# Reading a nanobody interface on a Thermotogota repressor

The binder covers a surface of a transcriptional repressor from a Thermotogota bacterium: one face of a helix rich in charged and leucine side chains, together with neighbouring loops. The binder is a 112-residue nanobody, numbered sequentially along its chain rather than by an antibody scheme. All structures and outcomes here are computed, and none is measured.

Target, possibly one domain of the protein: MYKMTKIRREVLKVVSLSEQPTTAEDIHAALRGHANLASIYRALNWLEDMEYIKSVSFGSGPRYFFSKEKHYHFLLCKVCGKIQVIAECPLNTHINDFEKRYGFTVSDHVLYFRGVCKECKKRGKRRN

Starting binder: EVQLVESGGGLVQAGGSLRLSCVASGISIKNLVLAWYRQPPGNERDWVATIIDTDGIYADSVKGRFTVSRDNAKNTLYLQMNSLEPEDTATYYCWDFQNKIWGQGTLVTVSS

This is the structural model for those sequences.
């Protein structure tokens, strides 16, 4: 059924009003016990299937959800797992070229960078 | 038949204000997720604002200047546009996320 239920609207609000991508745990905390994690995951999956939101995940880390209109890339710290969001898309010119060369229409892409964040570098960790 | 009809567009001086309306027929807007998009001349359609119940979410370019609202009794979605800039010149469309329906658009021209 194609229906925007109350839980689906509440989850969509948390994702859409956040200034950065959110996890199911972030949403659970924001809803303050109004819904359990299982219900939140079901709502998130429905919202993604219906194209209200998008998600991305990094290896064994959590899925990060954000509104469909947002286009994010990420810097991921391989030491502490912190993410830094990049709003700019460095690939736009290259995507247009790929569409021409291969006859594709590109609807989405995933790009993130792994490295060491400023905090972890300051702790005197060895380089590389 | 479900229809969305925008109105309130026109020519306005930079710094001015306009209020756009989107009247729905054939369906109640209660509980719908609704949005405004705009298409500048020669460009693709850009997202402007979304309303969920009474909460508005805005594109960075319009935040603080535009306000989305709704009147369920009149079955109408509104966009209050203040401090208009020439870059706001576009055809404005309302969008119904649930029924996947666009309005026909209303033209806003902002002159310097």
């Amino acid at each position: 059924m194609y229906k925007m239920t109350k839980i689906r609207r509440e989850v969509l609000k948390v994702v859409s009003l956040s200034e950065q991508p959110t996890t199911a745990e972030d949403i659970h905390a924001a809803l303050r016990g109004h819904a359990n994690l299982a219900s939140i995951y079901r709502a998130l999956n429905w919202l993604e299937d219906m194209e209200y939101i998008k998600s991305v995940s990094f290896g064994s880390g959590p899925r990060y959800f954000f509104s469909k209109e947002k286009h994010y890339h990420f810097l991921l710290c391989k030491v502490c797992g912190k993410i830094q969001v990049i709003a700019e898309c460095p690939l736009n010119t290259h995507i247009n070229d790929f569409e021409k060369r291969y006859g594709f229409t590109v609807s989405d892409h995933v790009l993130y960078f792994r490295g060491v964040c400023k905090e972890c570098k300051k702790r005197g960790k060895r380089r590389n | 038949e479900v229809q969305l009809v925008e109105s309130g567009g026109g020519l306005v001086q930079a710094g001015g204000s306009l209020r756009l309306s989107c009247v729905a027929s054939g369906i109640s807007i209660k509980n719908l997720v609704l949005a405004w998009y705009r298409q500048p001349p020669g460009n693709e359609r850009d997202w402007v604002a979304t309303i969920i119940d009474t909460d508005g979410i805005y594109a960075d370019s319009v935040k603080g200047r535009f306000t989305v609202s709704r009147d369920n009794a009149k079955n109408t979605l509104y966009l209050q546009m203040n401090s208009l800039e020439p870059e706001d010149t576009a055809t404005y469309y309302c969008w119904d996320f649930q029924n996947k329906i666009w309005g026909q658009g209303t033209l806003v021209t902002v002159s310097s």

At the start, the binder's CDR2 lies along the target helix, with I52 against L12 and K13, I57 against S16 and L17, and D53 and D55 pairing with its positive charges. In CDR1, N31 rests on target R9, and V33 on M4, L12 and Y52. CDR3 reaches target M50 and Y52, while framework residues Y37 and W47 meet target E69.

## 1. D53Y

D53Y is predicted to reduce affinity sharply. In CDR2, D53 forms salt bridges with target R9 and K13, despite lying near the like-charged E10. The mutant has no reliable pose, but replacing a compact acid with a neutral ring probably sacrifices that pairing.

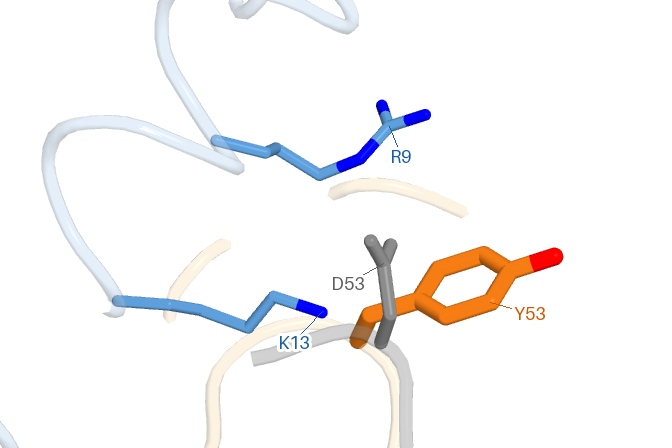
D53Y with target R9 and K13, showing the old side chain in gray, the new one in orange and target residues in blue. Dashes in these pictures mark polar contacts in a single prediction; some don't hold up in repeat predictions, and the text doesn't count them.

## 2. G56F

For G56F, the predicted call is that binding is far down. This CDR2 glycine only grazes target L17, and the mutant cannot be placed confidently. The loop may need glycine's backbone freedom, or lack room for a ring.

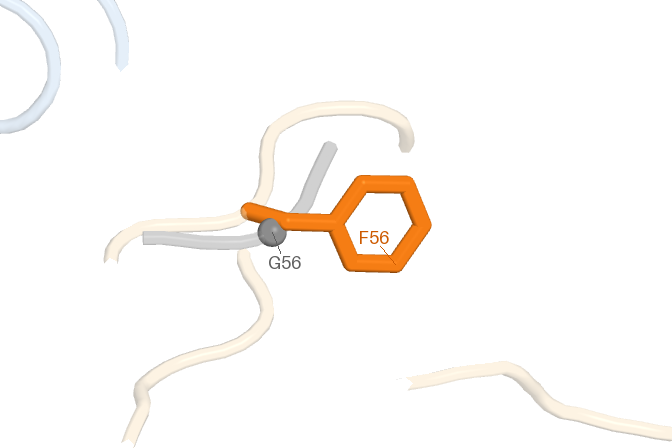
G56F laid onto the earlier design's pose, with no target residue near enough to draw.

## 3. I57V

With I57V, the model suggests the binder may well bind more avidly. Both side chains pack against target S16 and L17 from CDR2, so the contacts do not explain the gain from removing one carbon. I57V is carried forward in the best design so far.

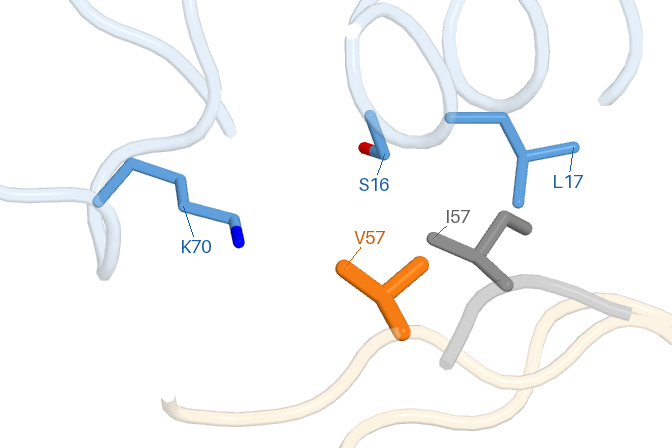
I57V with target S16, L17 and K70.

## 4. Y58L

If Y58L is made, the binder is predicted to bind much worse. Y58, in CDR2, only brushes target K70, yet the mutant has no dependable pose. So light a contact hardly accounts for this; the ring may instead support the binder's own structure.

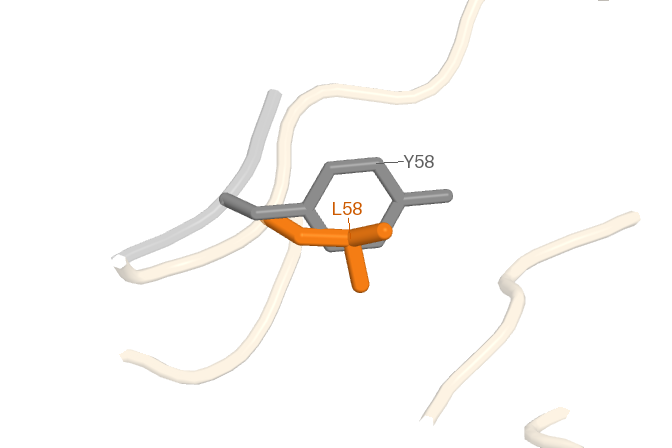
Y58L, with no target residue near enough to draw.

## 5. N31W

With N31W, binding is expected to fall relative to the best design so far. In that design, N31 of CDR1 both packs on target R9 and hydrogen-bonds to it. Tryptophan keeps only the packing. Binder D53 is no longer close to target E10, but any relief seems too small to offset the lost bond.

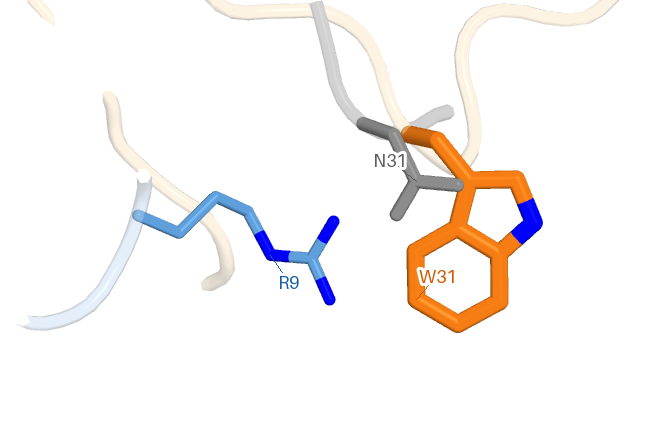
N31W with target R9.

## 6. Q98I

Looking at Q98I, the computed verdict is strongly unfavorable. Q98 in CDR3 lightly touches target Y2, K3, M4 and Y52, and no convincing pose emerges with isoleucine. A branched, nonpolar side chain may suit this loop surface less than a flexible amide.

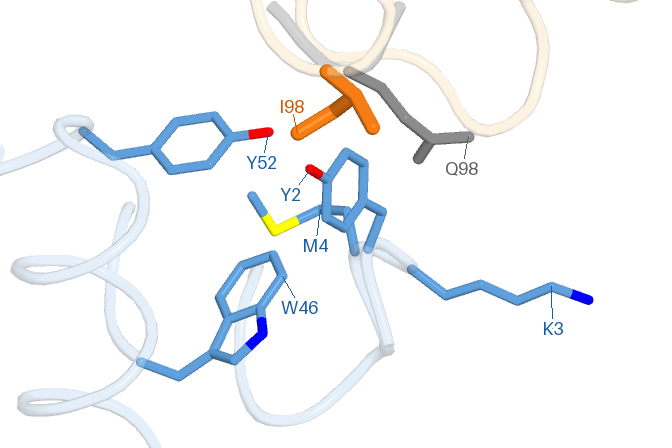
Q98I laid onto the earlier design's pose, with target Y2, K3, M4, W46 and Y52.

## 7. F97Q

F97Q is predicted to enhance affinity greatly. In CDR3, phenylalanine only packs against target Y52. Glutamine keeps that contact and adds hydrogen bonds to target K68 and the backbone of M50 and E51. Its neighbour Q98 also gains bonds, to the target's M4 backbone and, through its own backbone, to Y52.

An amide both donates and accepts hydrogen bonds, which probably satisfies polar groups that the ring cannot. The best design so far now carries I57V+F97Q.

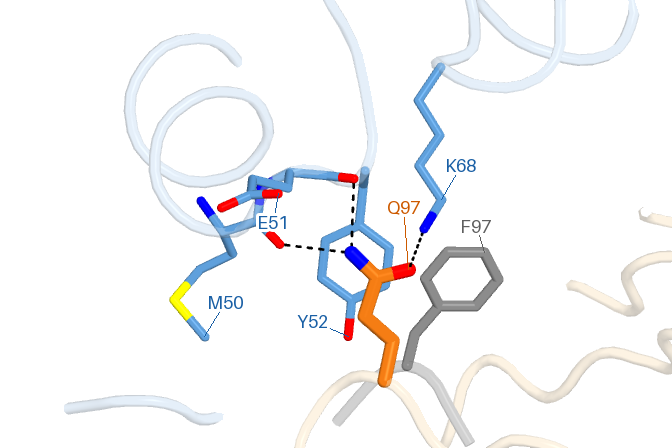
F97Q with target M50, E51, Y52 and K68.

## 8. G56W

The computed call for G56W is that binding is steeply down. Tryptophan merely skims target L17, as glycine does, so its bulk buys no packing. The contacts leave the loss unexplained, though strain in CDR2 would fit both this and G56F.

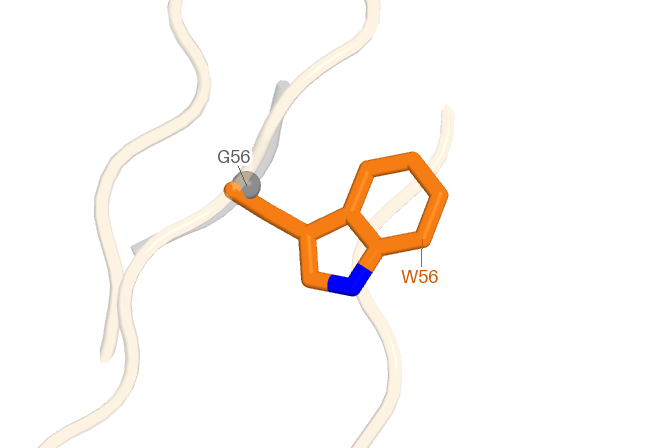
G56W, with no target residue near enough to draw.

## 9. V33A

With V33A, the modelled binder may well bind about as before. Valine in CDR1 packs against target M4, L12 and Y52, whereas alanine hardly reaches them. A like-charge approach between binder K63 and target K70 also disappears. Filling this hydrophobic patch appears optional, and V33 stays.

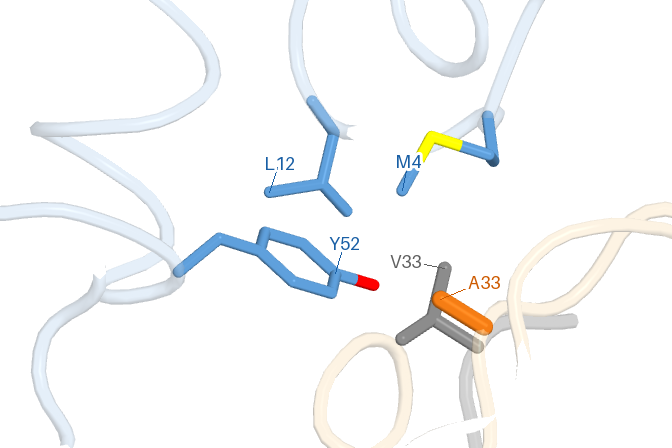
V33A with target M4, L12 and Y52.

## 10. D55W

If D55W is made, predicted binding becomes far worse. D55 in CDR2 lies against target K13 and L17 and forms a salt bridge with K13. The mutant yields no trustworthy pose, plausibly because a large neutral ring fits poorly against the helix.

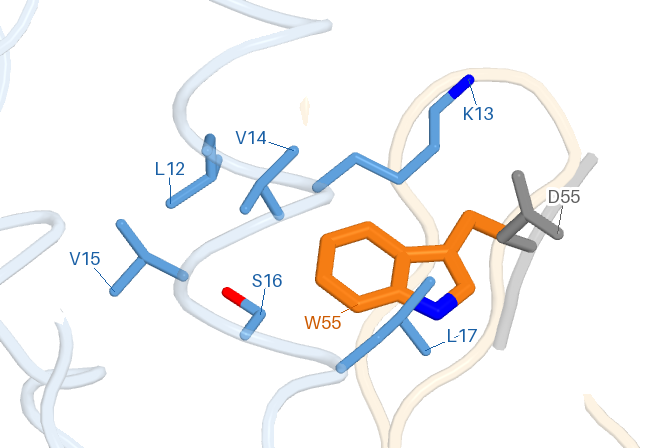
D55W laid onto the earlier design's pose, with target L12, K13, V14, V15, S16 and L17.

## 11. D55E

With D55E, binding is expected to stay roughly level with the best design so far. Glutamate still packs on target K13 but loses the salt bridge and the L17 contact. That particular bridge therefore seems dispensable, although negative charge near K13 may still help. D55 is kept.

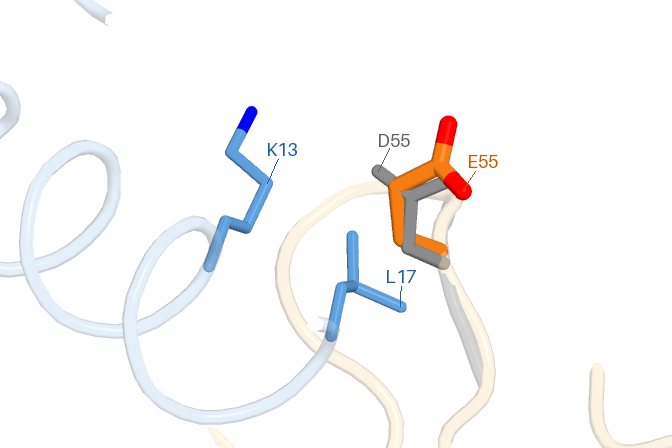
D55E with target K13 and L17.

## 12. G56L

For G56L, the predicted verdict is heavily unfavorable. Leucine, like glycine, makes only glancing contact with target L17, but the interface shifts elsewhere. Binder N31 trades its packing and original bond with target R9 for a backbone hydrogen bond, and V33 leaves target M4.

Binder Q98 gains packing on target Y52, and K100 bonds to the M50 backbone, apparently without compensating. A distorted CDR2 could explain such distant effects.

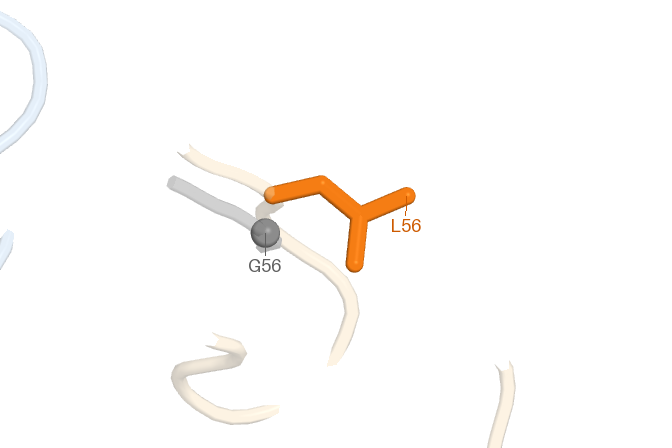
G56L, with no target residue near enough to draw.

## 13. V33I

V33I is modelled as a strongly affinity-reducing change. Isoleucine keeps target M4 and Y52 but loses L12. Binder N31 again holds target R9 only by a backbone bond, while Y58 gains a backbone bond to target K70 and D53 moves away from E10. Since alanine is tolerated, the extra carbon probably crowds the patch and shifts the binder.

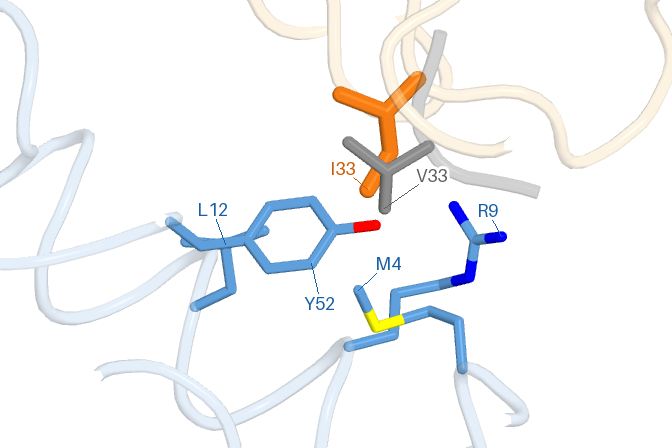
V33I with target M4, R9, L12 and Y52.

## 14. I52N

The predicted call for I52N is a large drop in binding. I52 in CDR2 packs against target L12 and against R9 and K13, whose long stems offer nonpolar surface. Asparagine gives no confident placement, and is probably too polar for this spot.

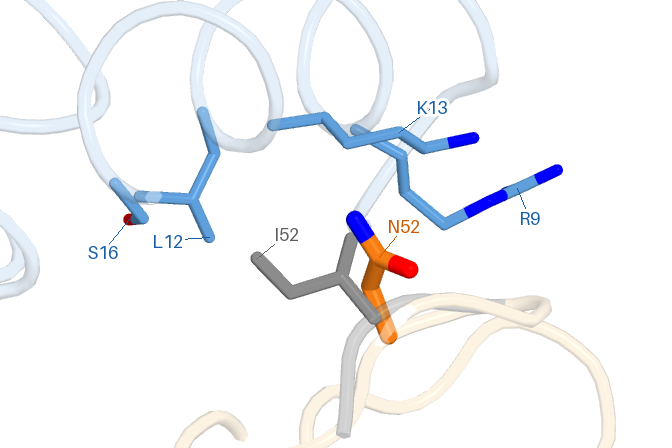
I52N laid onto the earlier design's pose, with target R9, L12, K13 and S16.

## 15. N31D

With N31D, the prediction is that the binder may well bind much as before. Aspartate keeps the packing on target R9 and replaces the hydrogen bond with a salt bridge. Either small polar partner seems to serve the arginine, so the charge brings no clear gain. N31 stays.

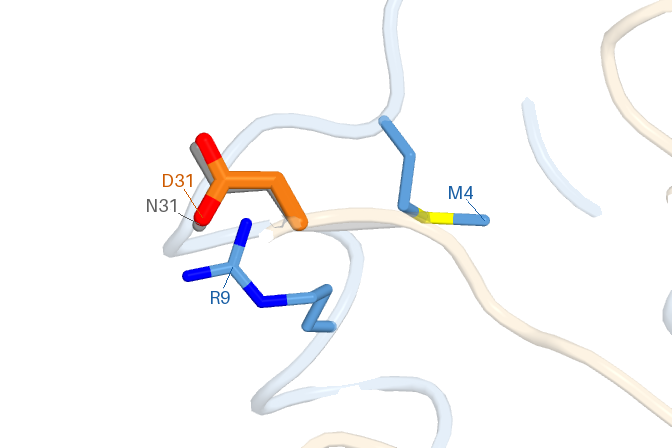
N31D with target M4 and R9.

## 16. Q97Y

If Q97Y is made, the binder is expected to bind worse. Tyrosine packs on target Y52 and bonds to E69, but gives up glutamine's bonds to K68 and the M50 and E51 backbone. Together with phenylalanine, this suggests that those bonds are worth more than a ring.

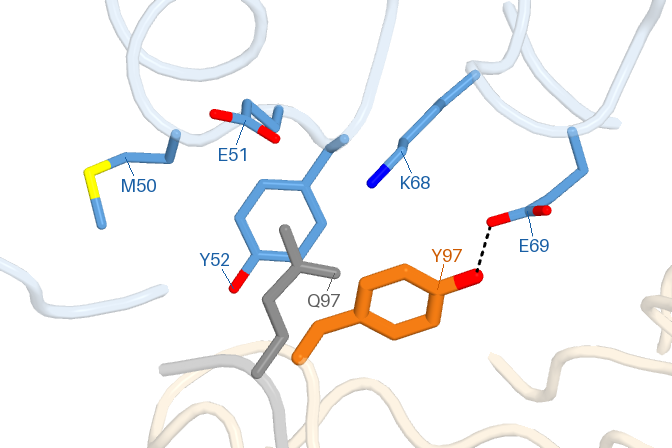
Q97Y with target M50, E51, Y52, K68 and E69.

## 17. I52F

With I52F, binding is expected to fall far below the best design so far. The ring keeps target L12 and K13 but exchanges R9 for S16. Binder N31 loses its bond to R9, and V33 loses target M4 and Y52, although Q98 gains packing on M4. Shape seems to matter here as well as hydrophobicity.

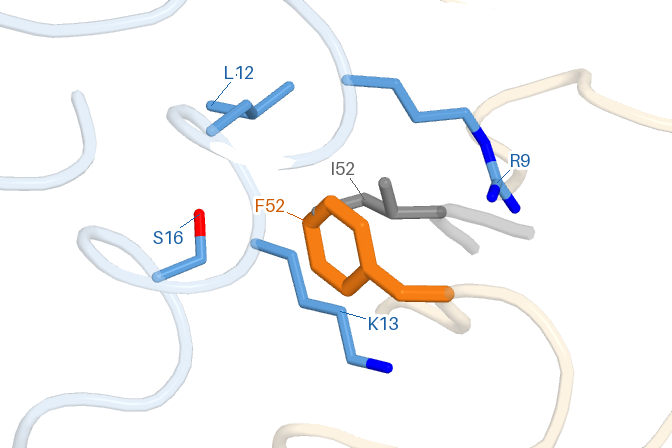
I52F with target R9, L12, K13 and S16.

## 18. D55R

Looking at D55R, the modelled verdict is very unfavorable. Aspartate's salt bridge to target K13 is no longer possible, and the mutant has no reliable pose. Since glutamate manages without that bridge, arginine's bulk or its repulsion of K13 is the likelier cause.

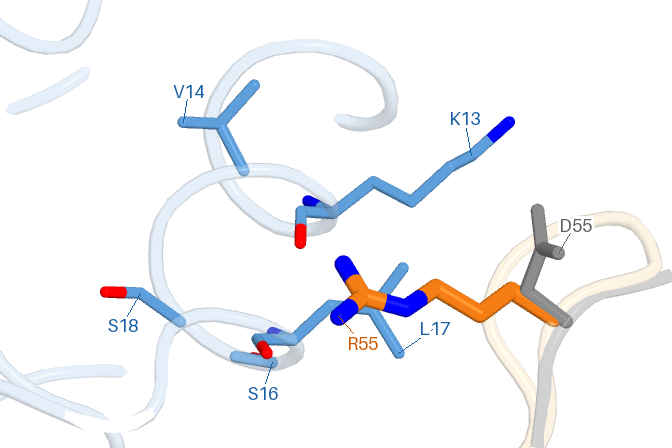
D55R laid onto the earlier design's pose, with target K13, V14, S16, L17 and S18.

## 19. V33E

V33E is predicted to weaken affinity severely. Valine's place against target M4, L12 and Y52 is largely nonpolar, and the mutant cannot be positioned with confidence. Glutamate probably adds both excess length and a charge that is costly to bury.

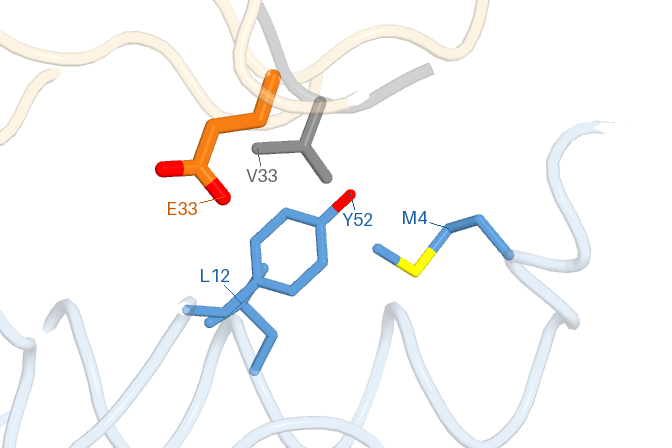
V33E with target M4, L12 and Y52.

## What this target wants

The best design overall is I57V+F97Q. It is predicted to bind far better than the start, with moderate confidence in the modelled interface.

Final binder: EVQLVESGGGLVQAGGSLRLSCVASGISIKNLVLAWYRQPPGNERDWVATIIDTDGVYADSVKGRFTVSRDNAKNTLYLQMNSLEPEDTATYYCWDQQNKIWGQGTLVTVSS

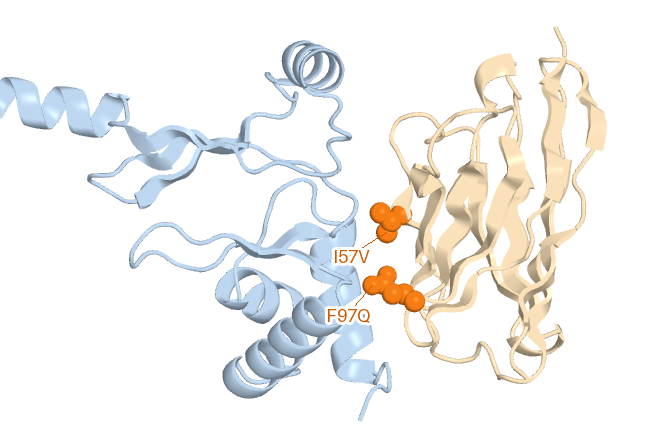
The final complex, with the target pale blue, the binder pale orange and the side chains that differ from the start as orange spheres.

Against the target's loops, the predictions favor glutamine at binder position 97, bonding to K68 and the M50 and E51 backbone, over an aromatic ring. They also favor keeping Q98, which reaches target Y2, K3, M4 and Y52.

Along the target helix, they favor D53 facing R9 and K13, either acid at binder position 55, and asparagine or aspartate at 31. The nonpolar contacts appear to need modest sizes: isoleucine at 52, valine at 57, and valine or alanine at 33. Binder G56 and Y58 are best retained despite their slight contact with the target. Framework Y37 and W47 still meet target E69, but their importance is untested.

The predictions argue against large side chains at binder positions 31, 55 and 56, extra bulk or polarity at 33 and 52, and positive charge beside target K13.